Student: The target is small ribosomal subunit protein bS6, with this sequence: MPRAYETMLIVRPDLSDEPLEQLLSSQEAILRENGVTHVEITNRGKRRFAGFEMKKFKEGLYIQFNYEAEPNAVAAWEKNLRINESVLRHMTLRVG

The starting minibinder is: MKSKEELEKEIEEAKKKILELYKDVPDSVKDTMKNILEIILVAPPERNKERVEQHTKDLPEEARKQFYKIADLKKELSQ

Backbone model:
Amino acid sequence: MPRAYETMLIVRPDLSDEPLEQLLSSQEAILRENGVTHVEITNRGKRRFAGFEMKKFKEGLYIQFNYEAEPNAVAAWEKNLRINESVLRHMTLRVG
Amino acid sequence: MKSKEELEKEIEEAKKKILELYKDVPDSVKDTMKNILEIILVAPPERNKERVEQHTKDLPEEARKQFYKIADLKKELSQ
């Protein structure tokens, strides 16, 4: 049974528009390959970190994904997020 | 009724307490503390209590209390 999720990504801030678009499209593709059909992406902008550096960066680009997925699709996506060098952190909230 | 400036000051105080507690928590939960702190300061505040609930169960009670305090303050600030 699919559930509603929100995943917040913190992305390295030094990506220009084209690499960023490619990153986001590739993450949508991973979700789609795992059965997700609708994804809402919201760019929340760059923010300075509260007091923690992340891989030498003092700020990050915050990208919010809202989607419905089976829990195993979320787990598969998070595994790919952990090895992506452009993704500094991620956190998934089950909404539904 | 607290002003926007008073709320922001209370949020800053809670952030400082979290940064202090961070030094003394087990290494196994340090990434969790970084993640939740940086996310709840930016994310839409309506679900911050759920974010804290779902992601801080393994944290010391004192740290969890500060994250809930930030969630409440951010929600109040947004109104």

Tutor: Every structure here is predicted, and each verdict on binding is computed from those structures rather than measured.

Student: What happens with Y22H in the binder?

Tutor: Predicted binding stays about the same. Tyrosine rests against F52 in a target loop, and histidine does too, so the smaller ring seems an adequate substitute. The starting design remains the reference, the best so far, on which each new design is built.

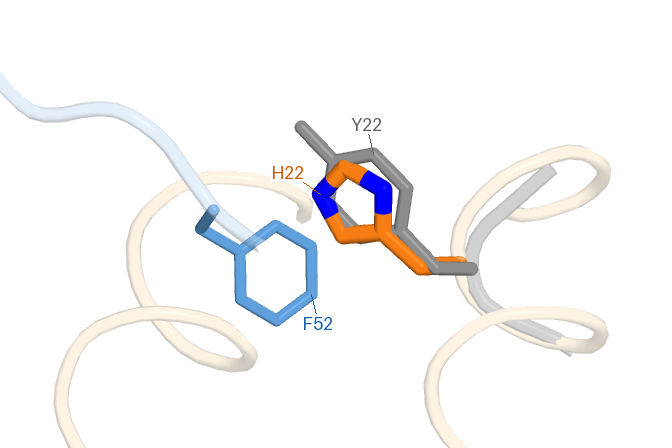
Y22H is shown with the old side chain in gray, the new one in orange and target F52 in blue. Each close-up shows one of several predicted models, with close polar atoms joined by dashes; the text counts only contacts that most of the models share.

Student: How about E50L?

Tutor: The modelled interaction gets stronger. In the binder's third helix, glutamate only grazes target L93, whereas leucine settles against it. A nonpolar side chain probably suits that hydrophobic strand residue better than a charged one. Binder R47 also gains a salt bridge to target E6, which may contribute. This design becomes the reference.

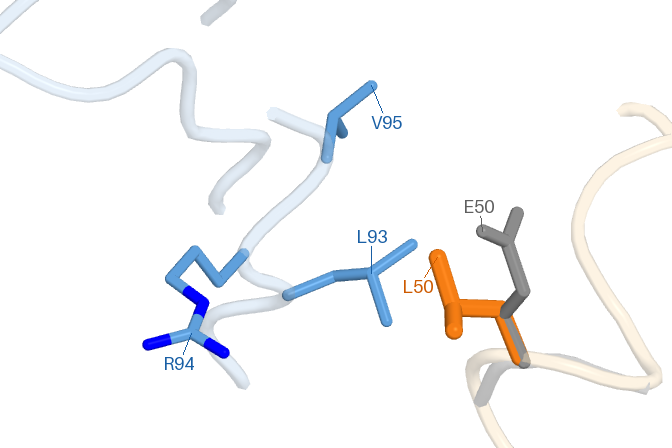
E50L is shown with target L93, R94 and V95.

Student: What does K34M+E38Q do?

Tutor: It comes out ahead in the prediction, and both changes are kept. They sit in the binder's second helix. Methionine preserves lysine's contact with target F52 while removing a positive charge near target R89. Glutamine, like glutamate, lies against target F49, A50 and M54, hydrogen-bonds to the A50 backbone, and uses its own backbone to bond with target Y62. It no longer touches target F52, and binder L37 draws away from target A50 and F52. Relief of charge repulsion is a plausible reason for the gain, but neither change can be credited alone.

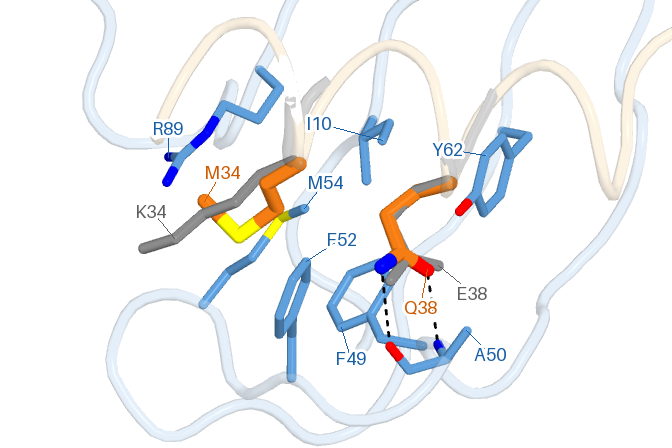
K34M+E38Q is shown with target I10, F49, A50, F52, M54, Y62 and R89.

Student: And L37Q?

Tutor: Predicted binding is much weaker, so leucine stays. Either side chain only brushes target A50, but neighbouring binder Q38 loses its contact with A50 and its hydrogen bonds to the A50 backbone and target Y62. A hydrophobic residue here may help hold the second helix in place against the target loop.

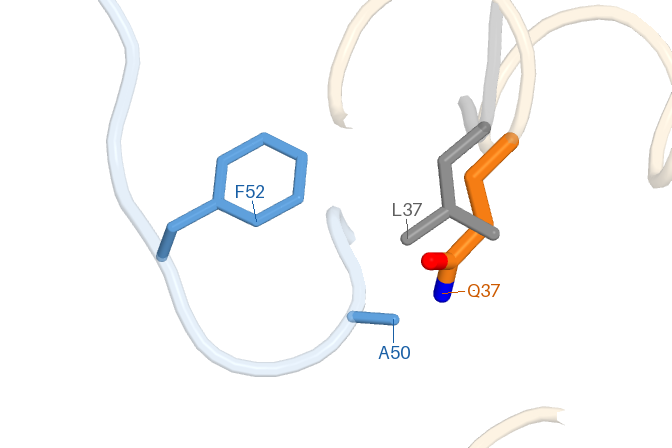
L37Q is shown with target A50 and F52.

Student: What comes of K15Y?

Tutor: The design falls far behind in the prediction and is set aside. Lysine, in the binder's first helix, hardly reaches target A50. Tyrosine lies against it and hydrogen-bonds to the backbone of target A50 and G51. Those contacts look favorable and do not explain the loss.

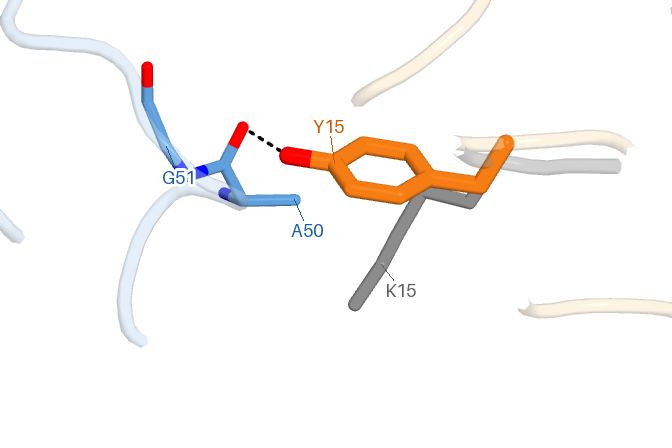
K15Y is shown with target A50 and G51.

Student: How does V42F fare?

Tutor: The modelled interaction gets weaker. Valine, late in the binder's second helix, fits against target R47 and Y62. Phenylalanine keeps those partners and reaches target R44. Elsewhere, binder N35 trades its hydrogen bond with target R89 for one to the target H90 backbone, and binder L50 meets target V95. The larger ring may shift how the binder sits, and the reference keeps valine.

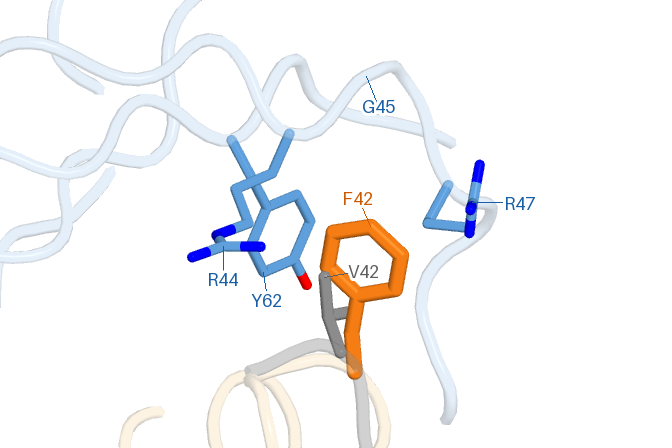
V42F is shown with target R44, G45, R47 and Y62.

Student: What about N35T?

Tutor: Predicted binding is stronger, making this the new reference. Asparagine, in the binder's second helix, touches target R89 and hydrogen-bonds to it. Threonine gives up that bond but nestles against both R89 and target M91. Its methyl group may suit the nonpolar methionine, enough to win out even though the binder Q38 backbone also loses its bond to target Y62.

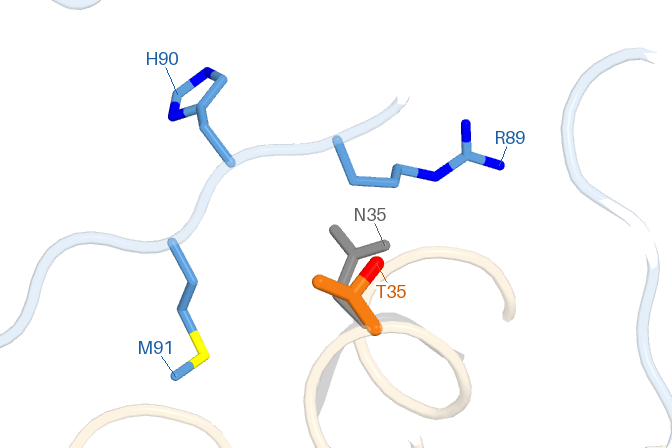
N35T is shown with target R89, H90 and M91.

Student: What does Y22H do on this reference?

Tutor: The modelled interaction is essentially unchanged, and tyrosine stays. This time histidine has no consistent contact with the target, while tyrosine touches target F52. That suggests this particular contact contributes little.

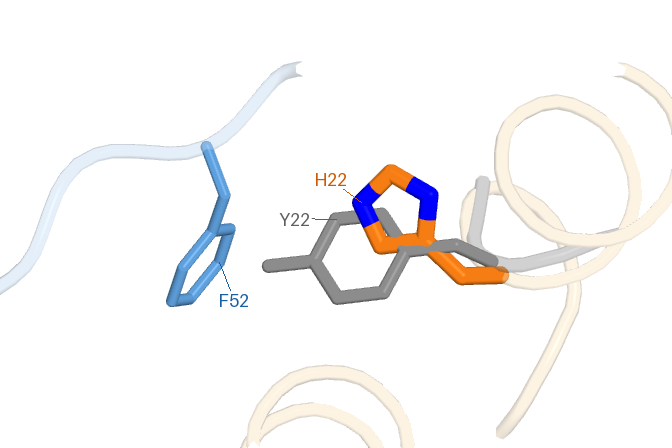
Y22H is shown with target F52.

Student: And I36L?

Tutor: It comes out level in the prediction. From the binder's second helix, either side chain leans on target M91, as might be expected of hydrophobic residues of equal size. Binder R47 gains a hydrogen bond to target N66 without evident benefit, so the reference retains isoleucine.

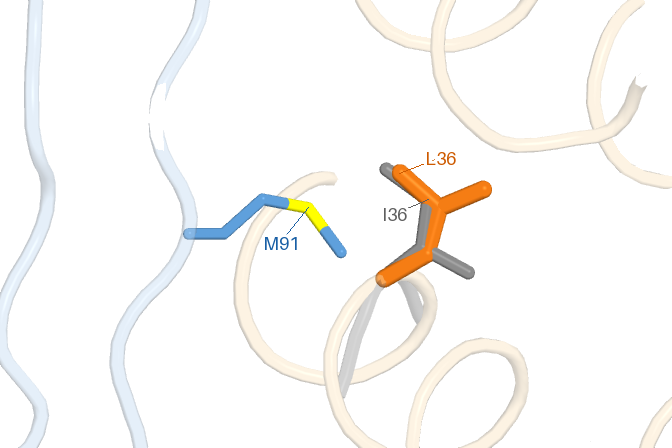
I36L is shown with target M91.

Student: What is the result of L37F?

Tutor: Predicted binding holds steady, and the change is not kept. Phenylalanine makes fuller contact with target A50 than leucine does, to no clear advantage. Taken with the glutamine result, this suggests that hydrophobic character matters more at binder position 37 than direct contact does.

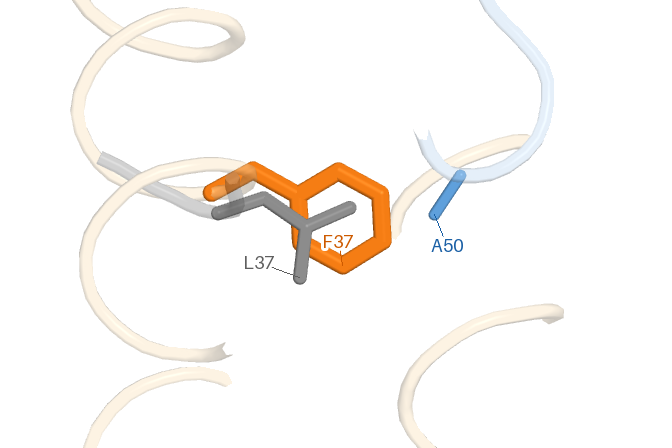
L37F is shown with target A50.

Student: How about L19K+L37F?

Tutor: The pair roughly ties with the reference in the prediction. In the binder's first helix, leucine touches target G51, while lysine lies against target F52 instead. Binder F37 meets target A50 and F52, where leucine only skimmed A50, and binder M34 reaches target M54. The target loop appears to tolerate several arrangements, and neither change is carried forward.

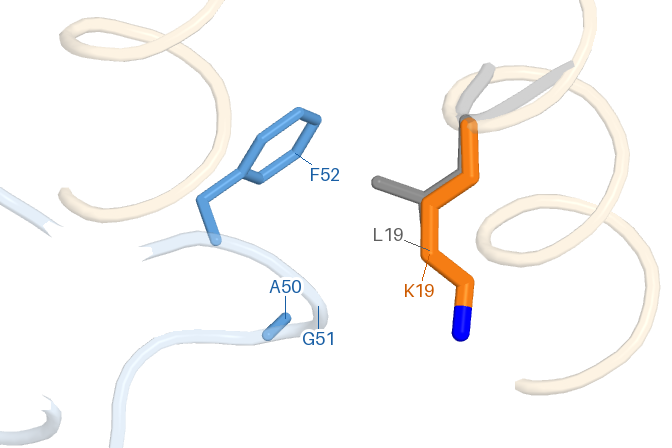
L19K is shown with target A50, G51 and F52.

Student: What happens with I36W?

Tutor: The modelled interaction gets far weaker, so the reference stands. Tryptophan still contacts target M91, as isoleucine does, and binder T35 even gains a hydrogen bond to target R89. The contacts alone do not account for the drop. Since leucine is tolerated, the bulky ring may simply be too large for this spot.

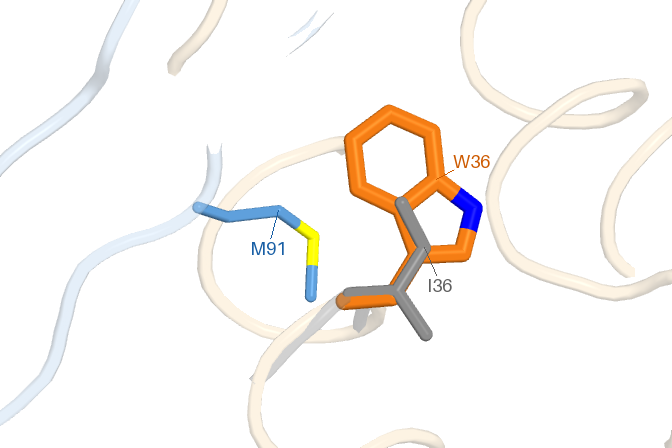
I36W is shown with target M91.

Student: Where does Q54Y land?

Tutor: It comes out behind in the prediction and is dropped. Glutamine, in the binder's third helix, rests on target L93 and hydrogen-bonds to the backbone of target R94. Tyrosine keeps the L93 contact but loses the bond, and binder R51 also parts from L93. The flexible amide probably meets that strand's backbone in a way a rigid ring cannot.

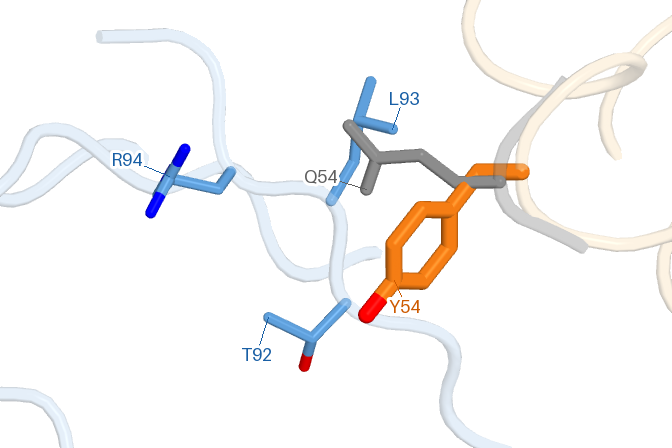
Q54Y is shown with target T92, L93 and R94.

Student: What does T35W do?

Tutor: Predicted binding is weaker, and threonine is retained. Tryptophan stays beside target R89 and extends to target I10, F49 and M54, but gives up target M91. Asparagine also lacks that contact, so a compact side chain that touches M91 may be worth more here than a wider reach.

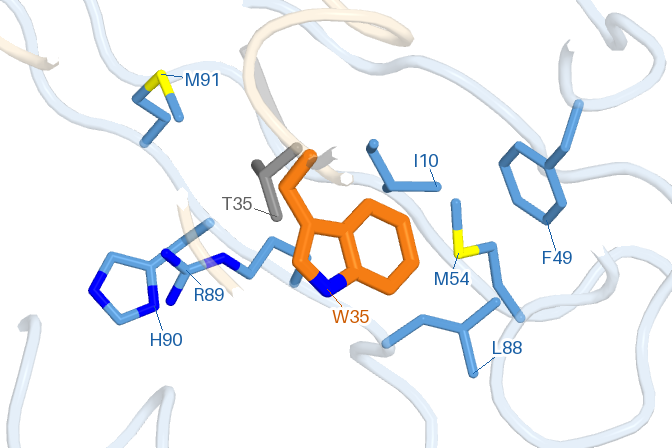
T35W is shown with target I10, F49, M54, L88, R89, H90 and M91.

Student: And I36Y?

Tutor: This design trails far behind in the prediction, so isoleucine stays. Tyrosine preserves the contact with target M91, but other parts of the interface rearrange. Binder L19 leaves target G51, and binder Y22 leaves target F52. Binder Q38 now rests on target F52 instead of A50, and gains hydrogen bonds to target Y62 and the target R48 backbone. As with tryptophan, a large aromatic ring seems a poor fit, perhaps tilting the helix.

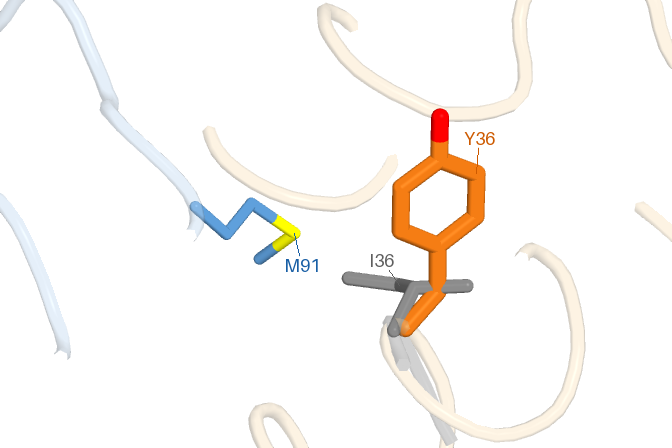
I36Y is shown with target M91.

Student: How does Y22L+Q38Y fare?

Tutor: The modelled interaction gets weaker, and neither change is adopted. Leucine at binder position 22 loses the contact with target F52. Tyrosine at 38 keeps target F49, M54 and the hydrogen bond to the A50 backbone, but lies against F52 in place of A50, and its backbone bonds to target Y62. Binder T35 gains a hydrogen bond to target R89, while binder L19 leaves target G51. The tolerance of Y22H casts suspicion on Q38Y, though this design cannot separate the two.

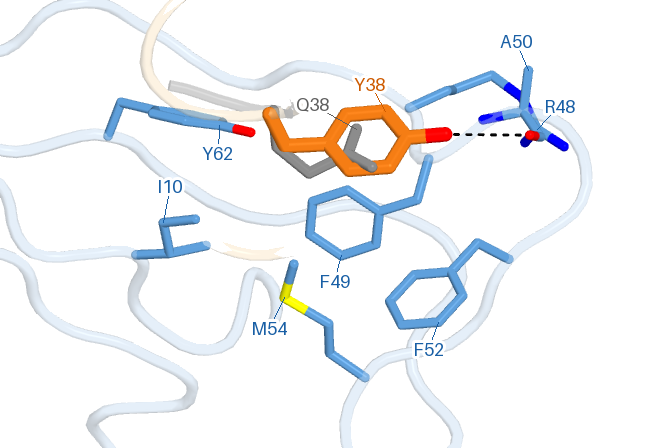
Q38Y is shown with target I10, R48, F49, A50, F52, M54 and Y62.

Student: What about D31I?

Tutor: Predicted binding is far weaker, so aspartate stays. In the binder's second helix it forms a salt bridge with target R89, whereas isoleucine can only lie alongside the arginine. Binder T32 picks up a hydrogen bond to R89. Binder Q38 moves its hydrogen bond from the backbone of target A50 to that of R48 and touches target Y62, while binder L19 and Y22 lose target G51 and F52. The charge pair probably helps anchor the whole arrangement.

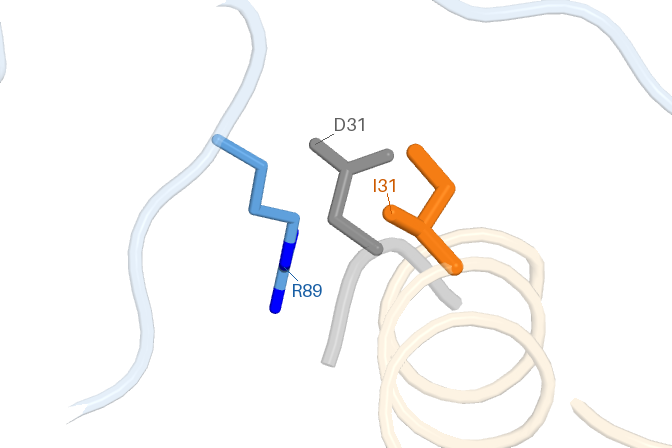
D31I is shown with target R89.

Student: Which design is best overall?

Tutor: The one carrying K34M+N35T+E38Q+E50L. Its predicted binding is much stronger than that of the starting design, and its interface is modelled with confidence. Its sequence is: MKSKEELEKEIEEAKKKILELYKDVPDSVKDTMMTILQIILVAPPERNKLRVEQHTKDLPEEARKQFYKIADLKKELSQ

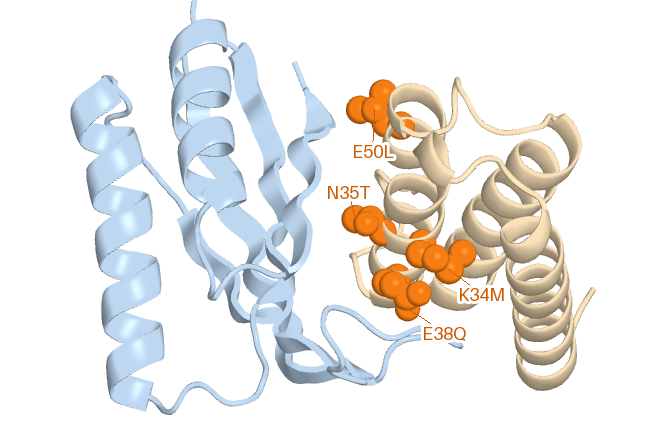
The final complex is shown with the target in pale blue, the binder in pale orange and the side chains that differ from the start as orange spheres.

Student: So what does this target want from a binder?

Tutor: The predictions favor a helix that lays modestly sized side chains across the target's strands. Binder T35, I36 and I39 gather around target M91, and binder V42 meets target R47 and Y62. Alongside, the third helix does better with nonpolar L50 against target L93, and with Q54 bonding to the backbone of target R94.

At the target loop from F49 to M54, the predictions favor uncharged binder M34 and Q38 as a pair, with Q38 bonding to the target A50 backbone and a hydrophobic neighbour at binder position 37. They also favor opposite charges, most clearly binder D31 facing target R89. Binder R47 and R51 pair with target E6, and binder H55 bonds to the target T92 backbone, though no design here varies those positions or I39.

The changes to avoid, by these predictions, are large aromatic rings at binder positions 15, 35, 36, 42 and 54, glutamine at 37, and a hydrophobic replacement for the acid at 31. Binder position 22 is more forgiving, accepting histidine. Extra contacts alone are a poor guide, since several designs add them and still have weaker predicted binding.